The target is chicken RecQ-mediated genome instability protein 2.

Target sequence: MAGEAASPPLKVLAAQLRAAGRGAGGTWRLSRTETGRAPLCLRAVWMQGTVLQVERGGGGSARLRDGSGHFTVLGVEDVPRGRPCLSAGKYVMVMGMVRACSPEPVLRAIKMTDLSENPVHEEMWGLEVEELHRVIP

Starting nanobody, numbered sequentially along its chain: QVQLQESGGGLVQPGGSLRLSCAASGFTLSDYDMSWVRQAPGEGREWVSYIDREDGSAYYADSVKGRFTIARDNVKNTLYLLMDSLKSDDTAVYYCARHPAFGPYVGGRDRGKVWGQGTQVTVSS

Here is the predicted structure of the unmutated complex.
């Protein structure tokens, strides 16, 4: 059994998080029963999206959207490079801890990076997520 | 063939209004998130507005809030940007874009981001 505290962050889409179930011990899990593979543990995740709304103060928050749905990121002002990313219209990558999955996913930010200068990131994100999910045993 | 074609740009005085159109062909506009982006001479692209496919919620850059409105007409398969109270700072080439869509909510999809060719807006003062 892999150590749950040592699990690497997973690349995921907003719709995948929204569909996640609760596992034992209160963790979120993404089912892969259609391919006969074990569920993925959703503690730390990588997500990308366009920043659509920003609230400053109280650690800051932003509502984002990827090609599958909306998600909310909390604590944006408290992480490295979070303040430059806290601007509507930026396309960003977020590493964070899952706090809620439905009705809209919520993350607590750990890392943020502005990806706006290279449009290839947005175009490739769905394929990157799909490929990662296919190669994890 | 997936295409976006902007029109409706032109020369306008400060305080004036314009309506930009973005005609979509080869796909259903309401199945995708859409945005307007602009680029002034010698500058990078600036996000202007975004409309989501789920409920049609609209979002705007602070620089255009209260002056610009994004809307779509699903019958004509056309996205609009209604621009009021135009300023010289609004001078730019305006592009519409179709964002990538993923997951079960999107039929017959192109996963790439699609851009139009742009339409010039000039606010002279």
């Amino acid at each position: 059994m892999a150590g749950e505290a040592a699990s690497p962050p997973l690349k995921v889409l907003a719709a995948q998080l929204r569909a996640a179930g609760r596992g034992a011990g209160g963790t979120w899990r993404l089912s892969r029963t259609e391919t006969g593979r074990a569920p993925l543990c959703l503690r730390a995740v990588w997500m990308q999206g366009t920043v659509l709304q920003v609230e400053r103060g109280g650690g800051g928050s932003a509502r984002l959207r990827d090609g599958s749905g909306h998600f909310t990121v909390l604590g944006v002002e408290d992480v490295p490079r979070g303040r430059p990313c806290l601007s509507a219209g930026k396309y960003v990558m977020v590493m964070g801890m899952v706090r809620a999955c439905s009705p809209e996913p919520v993350l607590r930010a750990i890392k943020m990076t502005d990806l706006s200068e290279n449009p290839v990131h947005e175009e490739m994100w769905g394929l990157e997520v799909e490929e990662l999910h296919r190669v994890i045993p | 063939q997936v295409q976006l074609q902007e029109s409706g740009g032109g020369l306008v005085q400060p305080g004036g209004s314009l309506r930009l159109s973005c005609a979509a062909s080869g796909f259903t506009l309401s199945d995708y998130d859409m945005s307007w982006v602009r680029q002034a001479p010698g500058e990078g692209r600036e996000w202007v507005s975004y409309i989501d496919r789920e409920d049609g919620s609209a979002y705007y850059a602070d620089s255009v809030k209260g002056r610009f409105t994004i809307a779509r007409d699903n019958v004509k398969n056309t996205l609009y940007l209604l621009m009021d109270s135009l300023k010289s700072d609004d001078t730019a080439v305006y592009y519409c874009a179709r964002h990538p869509a993923f997951g079960p909510y999107v039929g017959g999809r192109d996963r790439g981001k699609v851009w139009g060719q742009g339409t010039q807006v000039t606010v002279s003062s």

All structures here are predictions, and every binding outcome is computed from them rather than measured.

Trial 1, D52->I/Y59->Q in the binder's CDR2, is predicted to strengthen binding. I52 keeps the aspartate's packing against target R65 but loses its contact and hydrogen bond with target H70. Q59 only grazes target L52 and Q53, where the tyrosine packed, and drops a hydrogen bond to target R63. These losses do not explain the gain, though isoleucine may suit the arginine's aliphatic stem. This design becomes the incumbent.

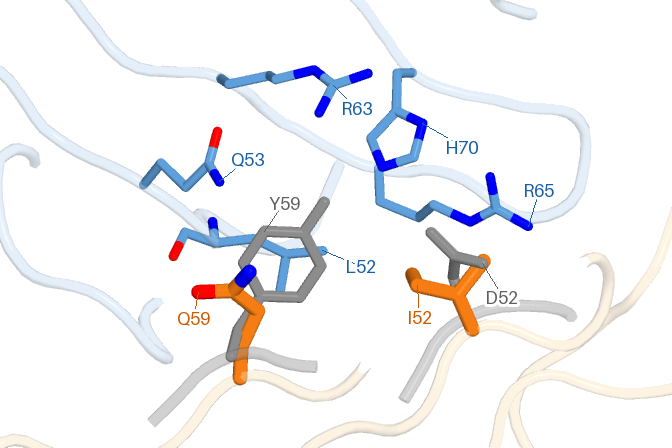
D52->I/Y59->Q beside target L52, Q53, R63, R65 and H70, with old side chains gray, new ones orange and target residues blue. Dashes in these pictures mark polar contacts in a single prediction; the text goes by what most predictions agree on, which may be fewer bonds.

Trial 2, H99->I/F102->G/V106->I in CDR3, is strongly disfavored by the calculation. In the incumbent, H99 hydrogen-bonds to target E122, F102 lies against target L13, G67 and G126, and V106 meets target L13, G126 and E130. The variant cannot be placed reliably, so its contacts are unknown.

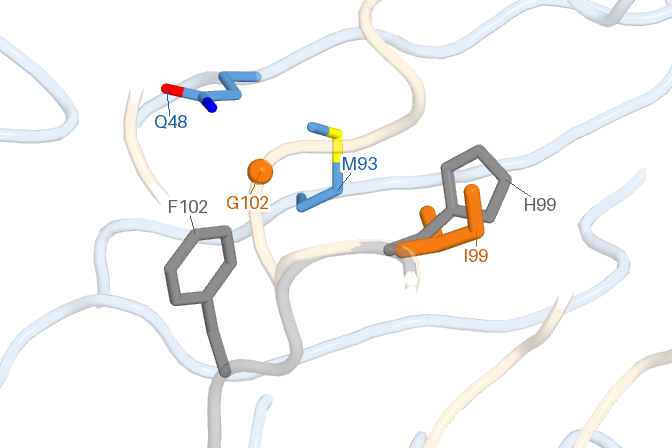
H99->I/F102->G near target Q48 and M93, with the old binder superposed on the new pose.

In trial 3, F102->Y/G107->S in CDR3, the modelled interface improves slightly. Y102 retains the phenylalanine's packing and its main-chain hydrogen bond with target G67, while S107, like the glycine, just brushes target E130. No new contact accounts for the small gain. Both replacements are carried forward.

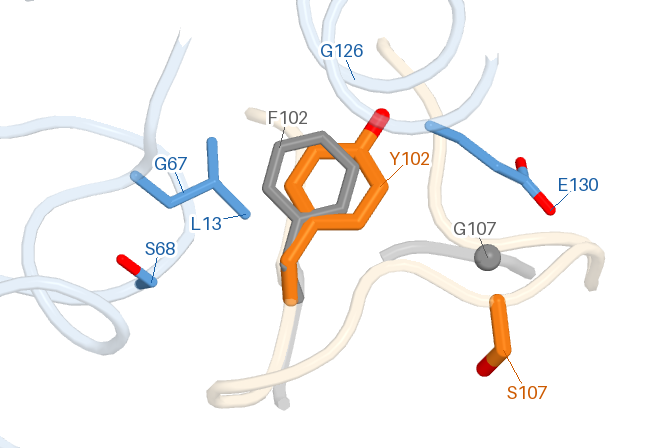
F102->Y/G107->S with target L13, G67, S68, G126 and E130.

Trial 4, I52->S/Q59->S in CDR2, underperforms badly in silico. The short serines give up packing on target R65 and Q53, and binder D33 loses its salt bridge to that arginine. New polar contacts, including a salt bridge from binder E54 to target R18, do not compensate. The pattern suggests that this patch needs more side-chain bulk.

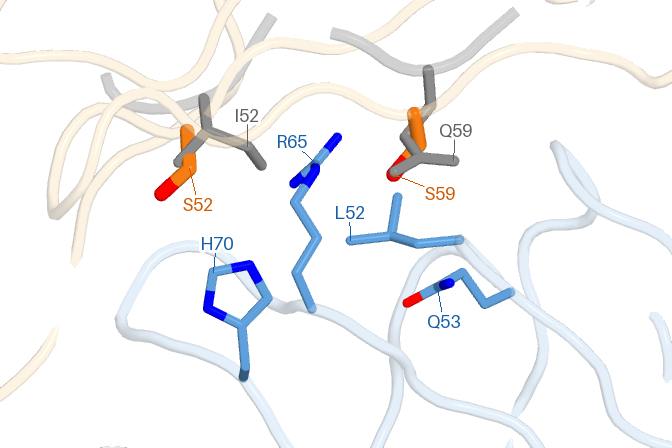
I52->S/Q59->S with target L52, Q53, R65 and H70.

Trial 5, D33->N/P100->G, is predicted to weaken binding greatly. The CDR1 replacement removes a charge that pairs with target R65, and the CDR3 replacement removes a ring that rests on target E122. No dependable pose emerges. Lost charge pairing and a looser loop are both plausible causes.

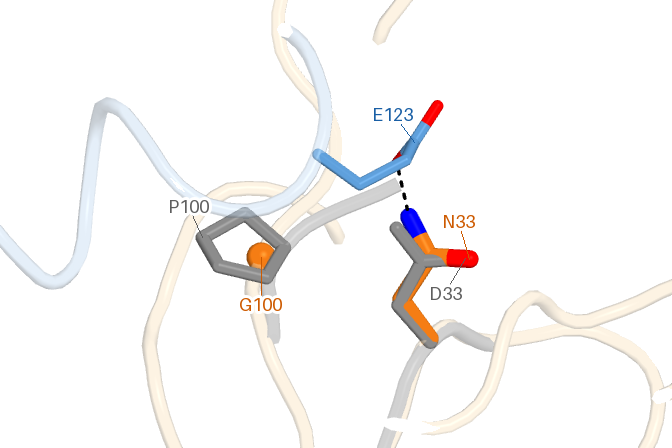
D33->N/P100->G near target E123, with the old binder overlaid on the new pose.

Trial 6, Q59->Y/G103->N/P104->T, outperforms the incumbent in silico. The restored CDR2 tyrosine covers both target L52 and Q53, whereas the glutamine in the incumbent packs only on the latter. In CDR3, N103 lightly touches target L13 and T104 skims target A15 and Q16, where their predecessors had no stable contact. Aromatic packing on the leucine is a likely contributor, but it is not isolated. All three replacements enter the incumbent.

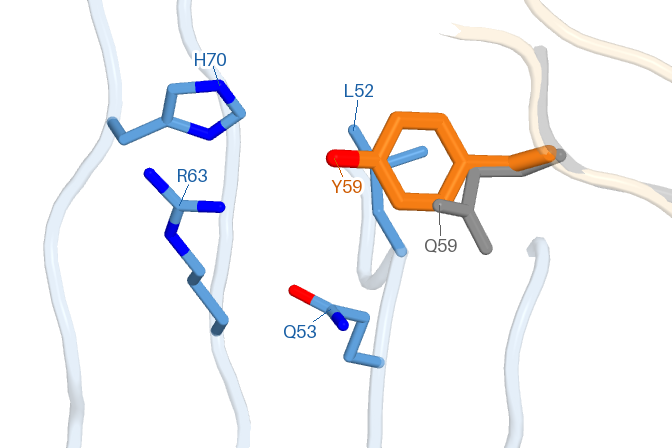
Q59->Y with target L52, Q53, R63 and H70.

With trial 7, Y102->G/S107->L in CDR3, the modelled interface deteriorates sharply. The incumbent's Y102 packs against target L13, G67 and G126, and now hydrogen-bonds to the backbone of both glycines. G102 keeps only glancing contacts, and new packing of L107 on target E130 does not rescue the design. Target glycines leave backbone exposed, which a broad ring probably covers well.

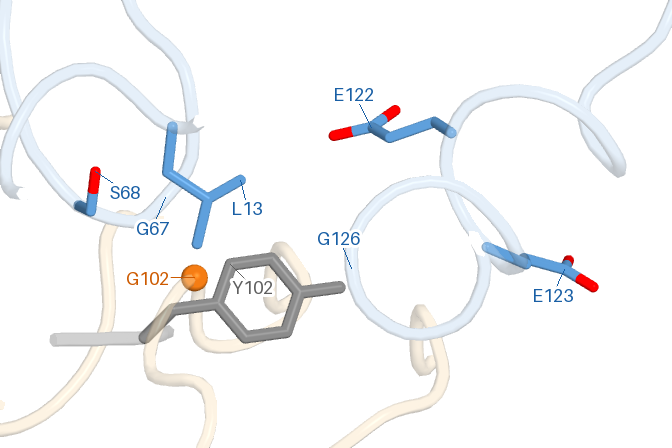
Y102->G with target L13, G67, S68 and G126.

Trial 8, D33->Q/Y102->H/Y105->K, is heavily disfavored by the calculation. Q33 packs against and hydrogen-bonds to target R65, but cannot form the salt bridge. H102 occupies the tyrosine's site and reaches target W125, bonding to the backbone of target G67 and E122 but not G126. In CDR3, K105 also loses the tyrosine's contact with target E34. With site 102 still filled, the missing charge at binder position 33 is a reasonable suspect.

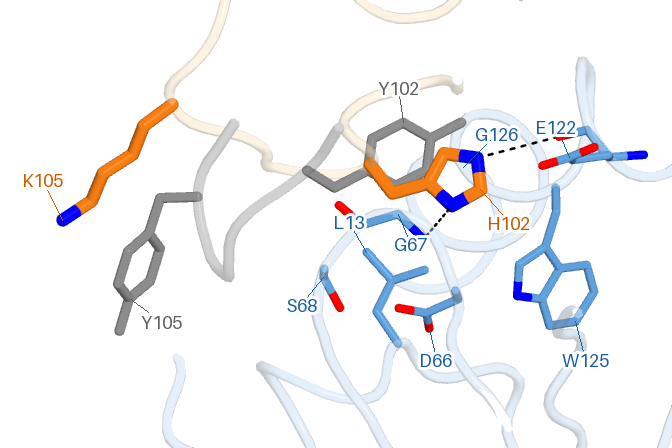
Y102->H/Y105->K with target L13, G67, E122, W125 and G126.

Trial 9, E54->Y/Y102->S, falls far behind the incumbent in silico. It removes both the CDR2 glutamate that pairs with target R65 and the CDR3 ring beside target L13 and G126. The resulting pose is uncertain, perhaps because two parts of the interface are disturbed at once.

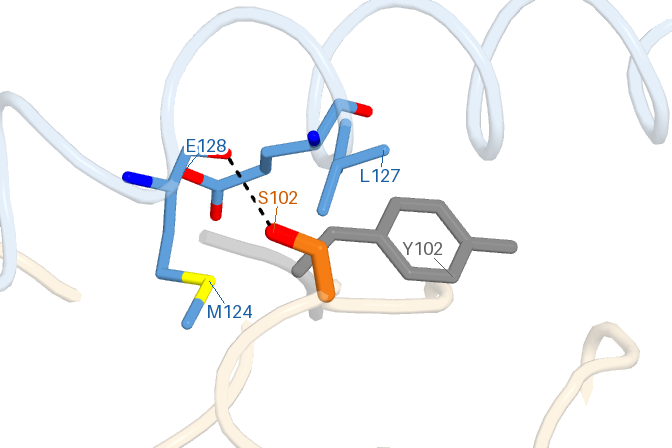
Y102->S near target M124, L127 and E128, with the old binder superposed on the new pose.

Trial 10, N103->P/S107->G in CDR3, leaves predicted binding essentially unchanged. Faint contacts with target L13 and E130 disappear, while binder Y105 gains packing on target Q16 and H133 and a hydrogen bond to the latter. Either the two replaced side chains contribute little or Y105 offsets their loss. The incumbent stays.

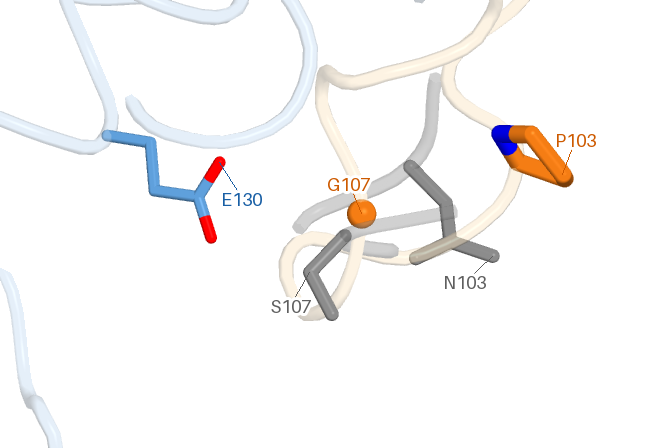
N103->P/S107->G with target E130.

Trial 11, Y59->L/N103->W/S107->K, is predicted to weaken binding by a wide margin. L59 holds target L52 but lets go of Q53, and K107 finds no lasting partner. W103 packs against target S68 and G69 and hydrogen-bonds to the target G67 backbone. Meanwhile, binder R53 loses its own bond to that glycine, and binder Y50 comes off target R65. The bulky indole may be gaining contacts at the expense of CDR2.

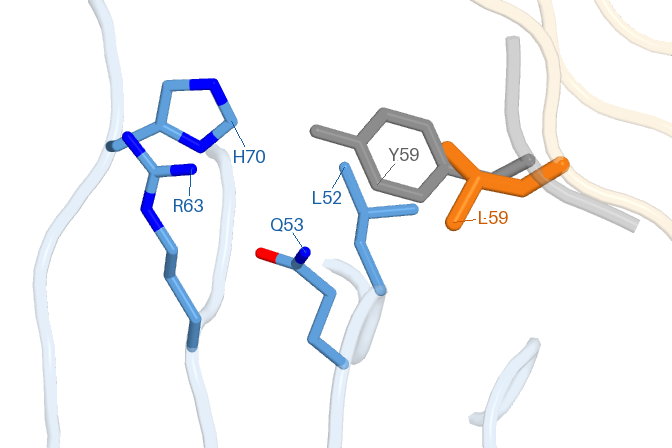
Y59->L with target L52, Q53, R63 and H70.

Trial 12, Y105->K/S107->K in CDR3, comes out about level in the calculation and is not adopted. Packing on target E34 and the light touch on target E130 are lost, and neither lysine forms a stable contact with these acids. Both positions appear tolerant, which points to the other replacements as the trouble in trials 8 and 11.

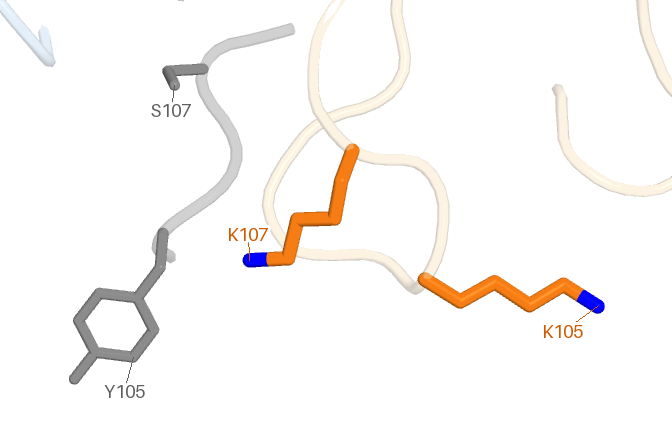
Y105->K/S107->K with the old binder overlaid on the new pose and no target residue near enough to draw.

Trial 13, Y102->S/T104->R in CDR3, underperforms in silico. S102 preserves packing on target L13 and G67 and the main-chain hydrogen bond, but no longer reaches target G126. R104 loses the threonine's slight contact with target A15 and Q16. The surviving backbone bond may explain why the setback is milder than with glycine in trial 7, although the accompanying replacements differ.

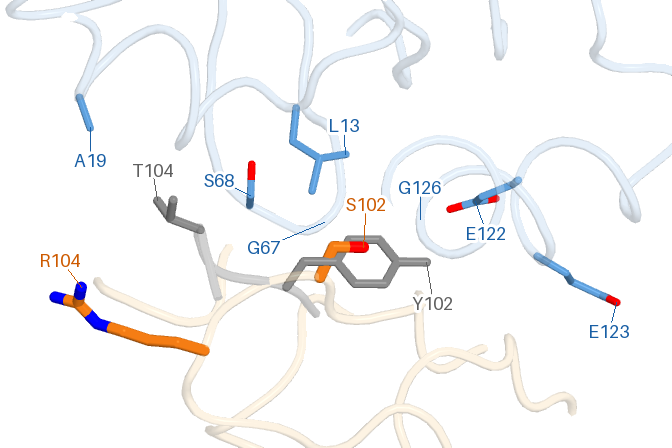
Y102->S/T104->R with target L13, A19, G67 and G126.

In trial 14, I52->T/K113->Y, the modelled interface deteriorates severely. Threonine puts a smaller, more polar group where isoleucine meets target R65. Tyrosine removes the CDR3 lysine that lies against target E122 and E123 and forms a salt bridge with the former. The model settles on no trustworthy pose, and either change could be responsible.

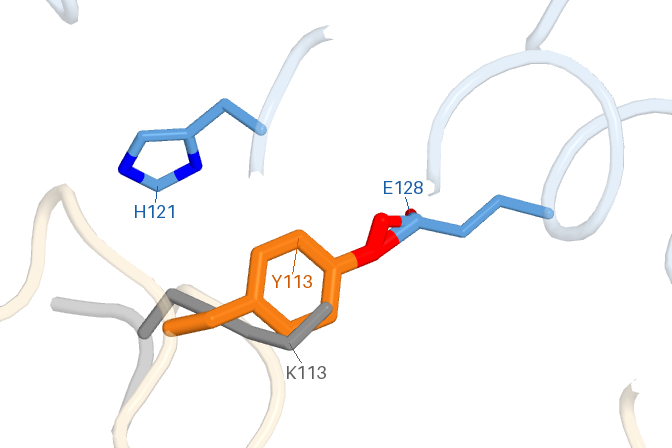
K113->Y near target H121 and E128, with the old binder superposed on the new pose.

Trial 15, H99->L/P100->G/N103->D in CDR3, is strongly disfavored by the calculation. Target E122 loses its hydrogen bond from binder H99 and its packing with binder P100 and K113. L99 makes no consistent contact, while G100 and D103 merely graze target G67. A loosened hold on the glutamate is the likely cause, since leucine cannot donate a side-chain hydrogen bond and glycine offers little surface.

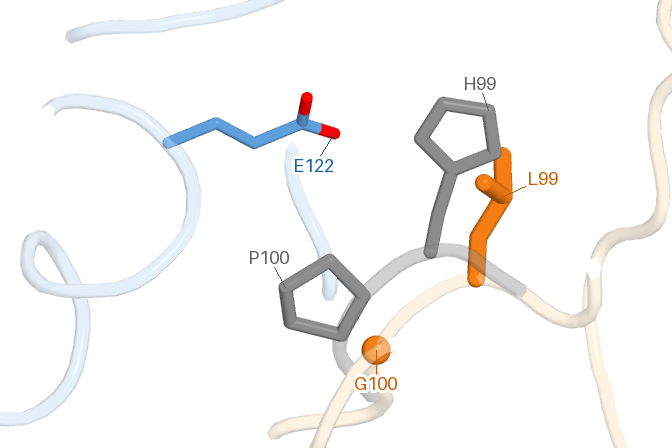
H99->L/P100->G with target E122.

Trial 16, I52->D/Y102->G/K113->A, is predicted to bind much more weakly. It returns position 52, beside target R65, to aspartate, deletes the ring over target L13 and G126, and removes the charge facing target E122. The complex is too uncertain to read new contacts from, but the result agrees with earlier losses involving binder positions 102 and 113.

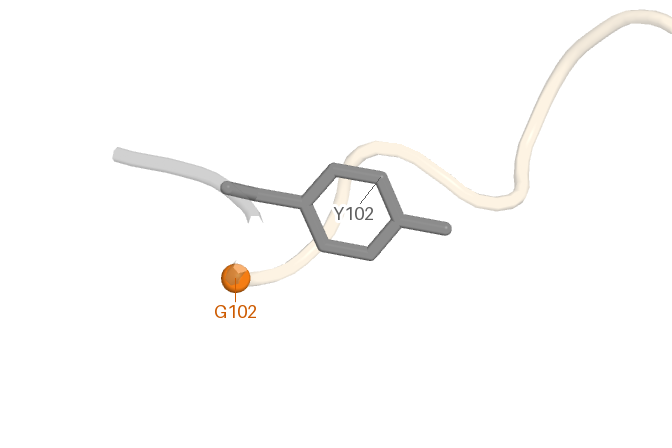
Y102->G with the old binder overlaid on the new pose and no target residue within drawing range.

The best design is the incumbent from trial 6, which differs from the start by D52->I/F102->Y/G103->N/P104->T/G107->S. It far outperforms the starting nanobody in silico, and its interface is predicted with confidence.

Final sequence: QVQLQESGGGLVQPGGSLRLSCAASGFTLSDYDMSWVRQAPGEGREWVSYIIREDGSAYYADSVKGRFTIARDNVKNTLYLLMDSLKSDDTAVYYCARHPAYNTYVSGRDRGKVWGQGTQVTVSS

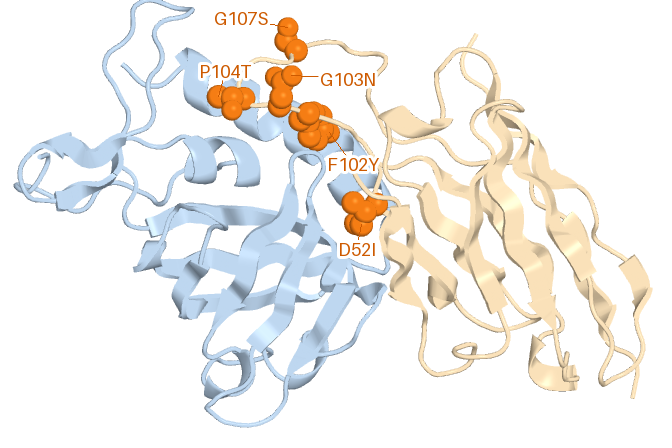
The whole final complex, with the target pale blue, the binder pale orange and side chains that differ from the start as orange spheres.

The predictions favor a binder that holds several neighboring patches together, though each preference is inferred from combined replacements. Around target R65, they favor acidic D33 and E54 on the binder, with nonpolar packing from Y50 and I52. Tyrosine at binder position 59 spans target L52 and Q53, and the untested framework W47 rests on target A88 and G89. Target E122 is best served by a hydrogen-bonding H99, a rigid P100 and a positive K113. Over target L13, G67 and G126, the preference is for phenylalanine or tyrosine at binder position 102, with tyrosine perhaps slightly ahead.

Binder positions 105 and 107 look the most forgiving, and position 103 accepts proline. The calculations disfavor designs that shrink residue 102, remove the charges at 33, 54 or 113, make 99 aliphatic, turn 100 into glycine, or put serine or threonine at 52, even when new contacts appear elsewhere.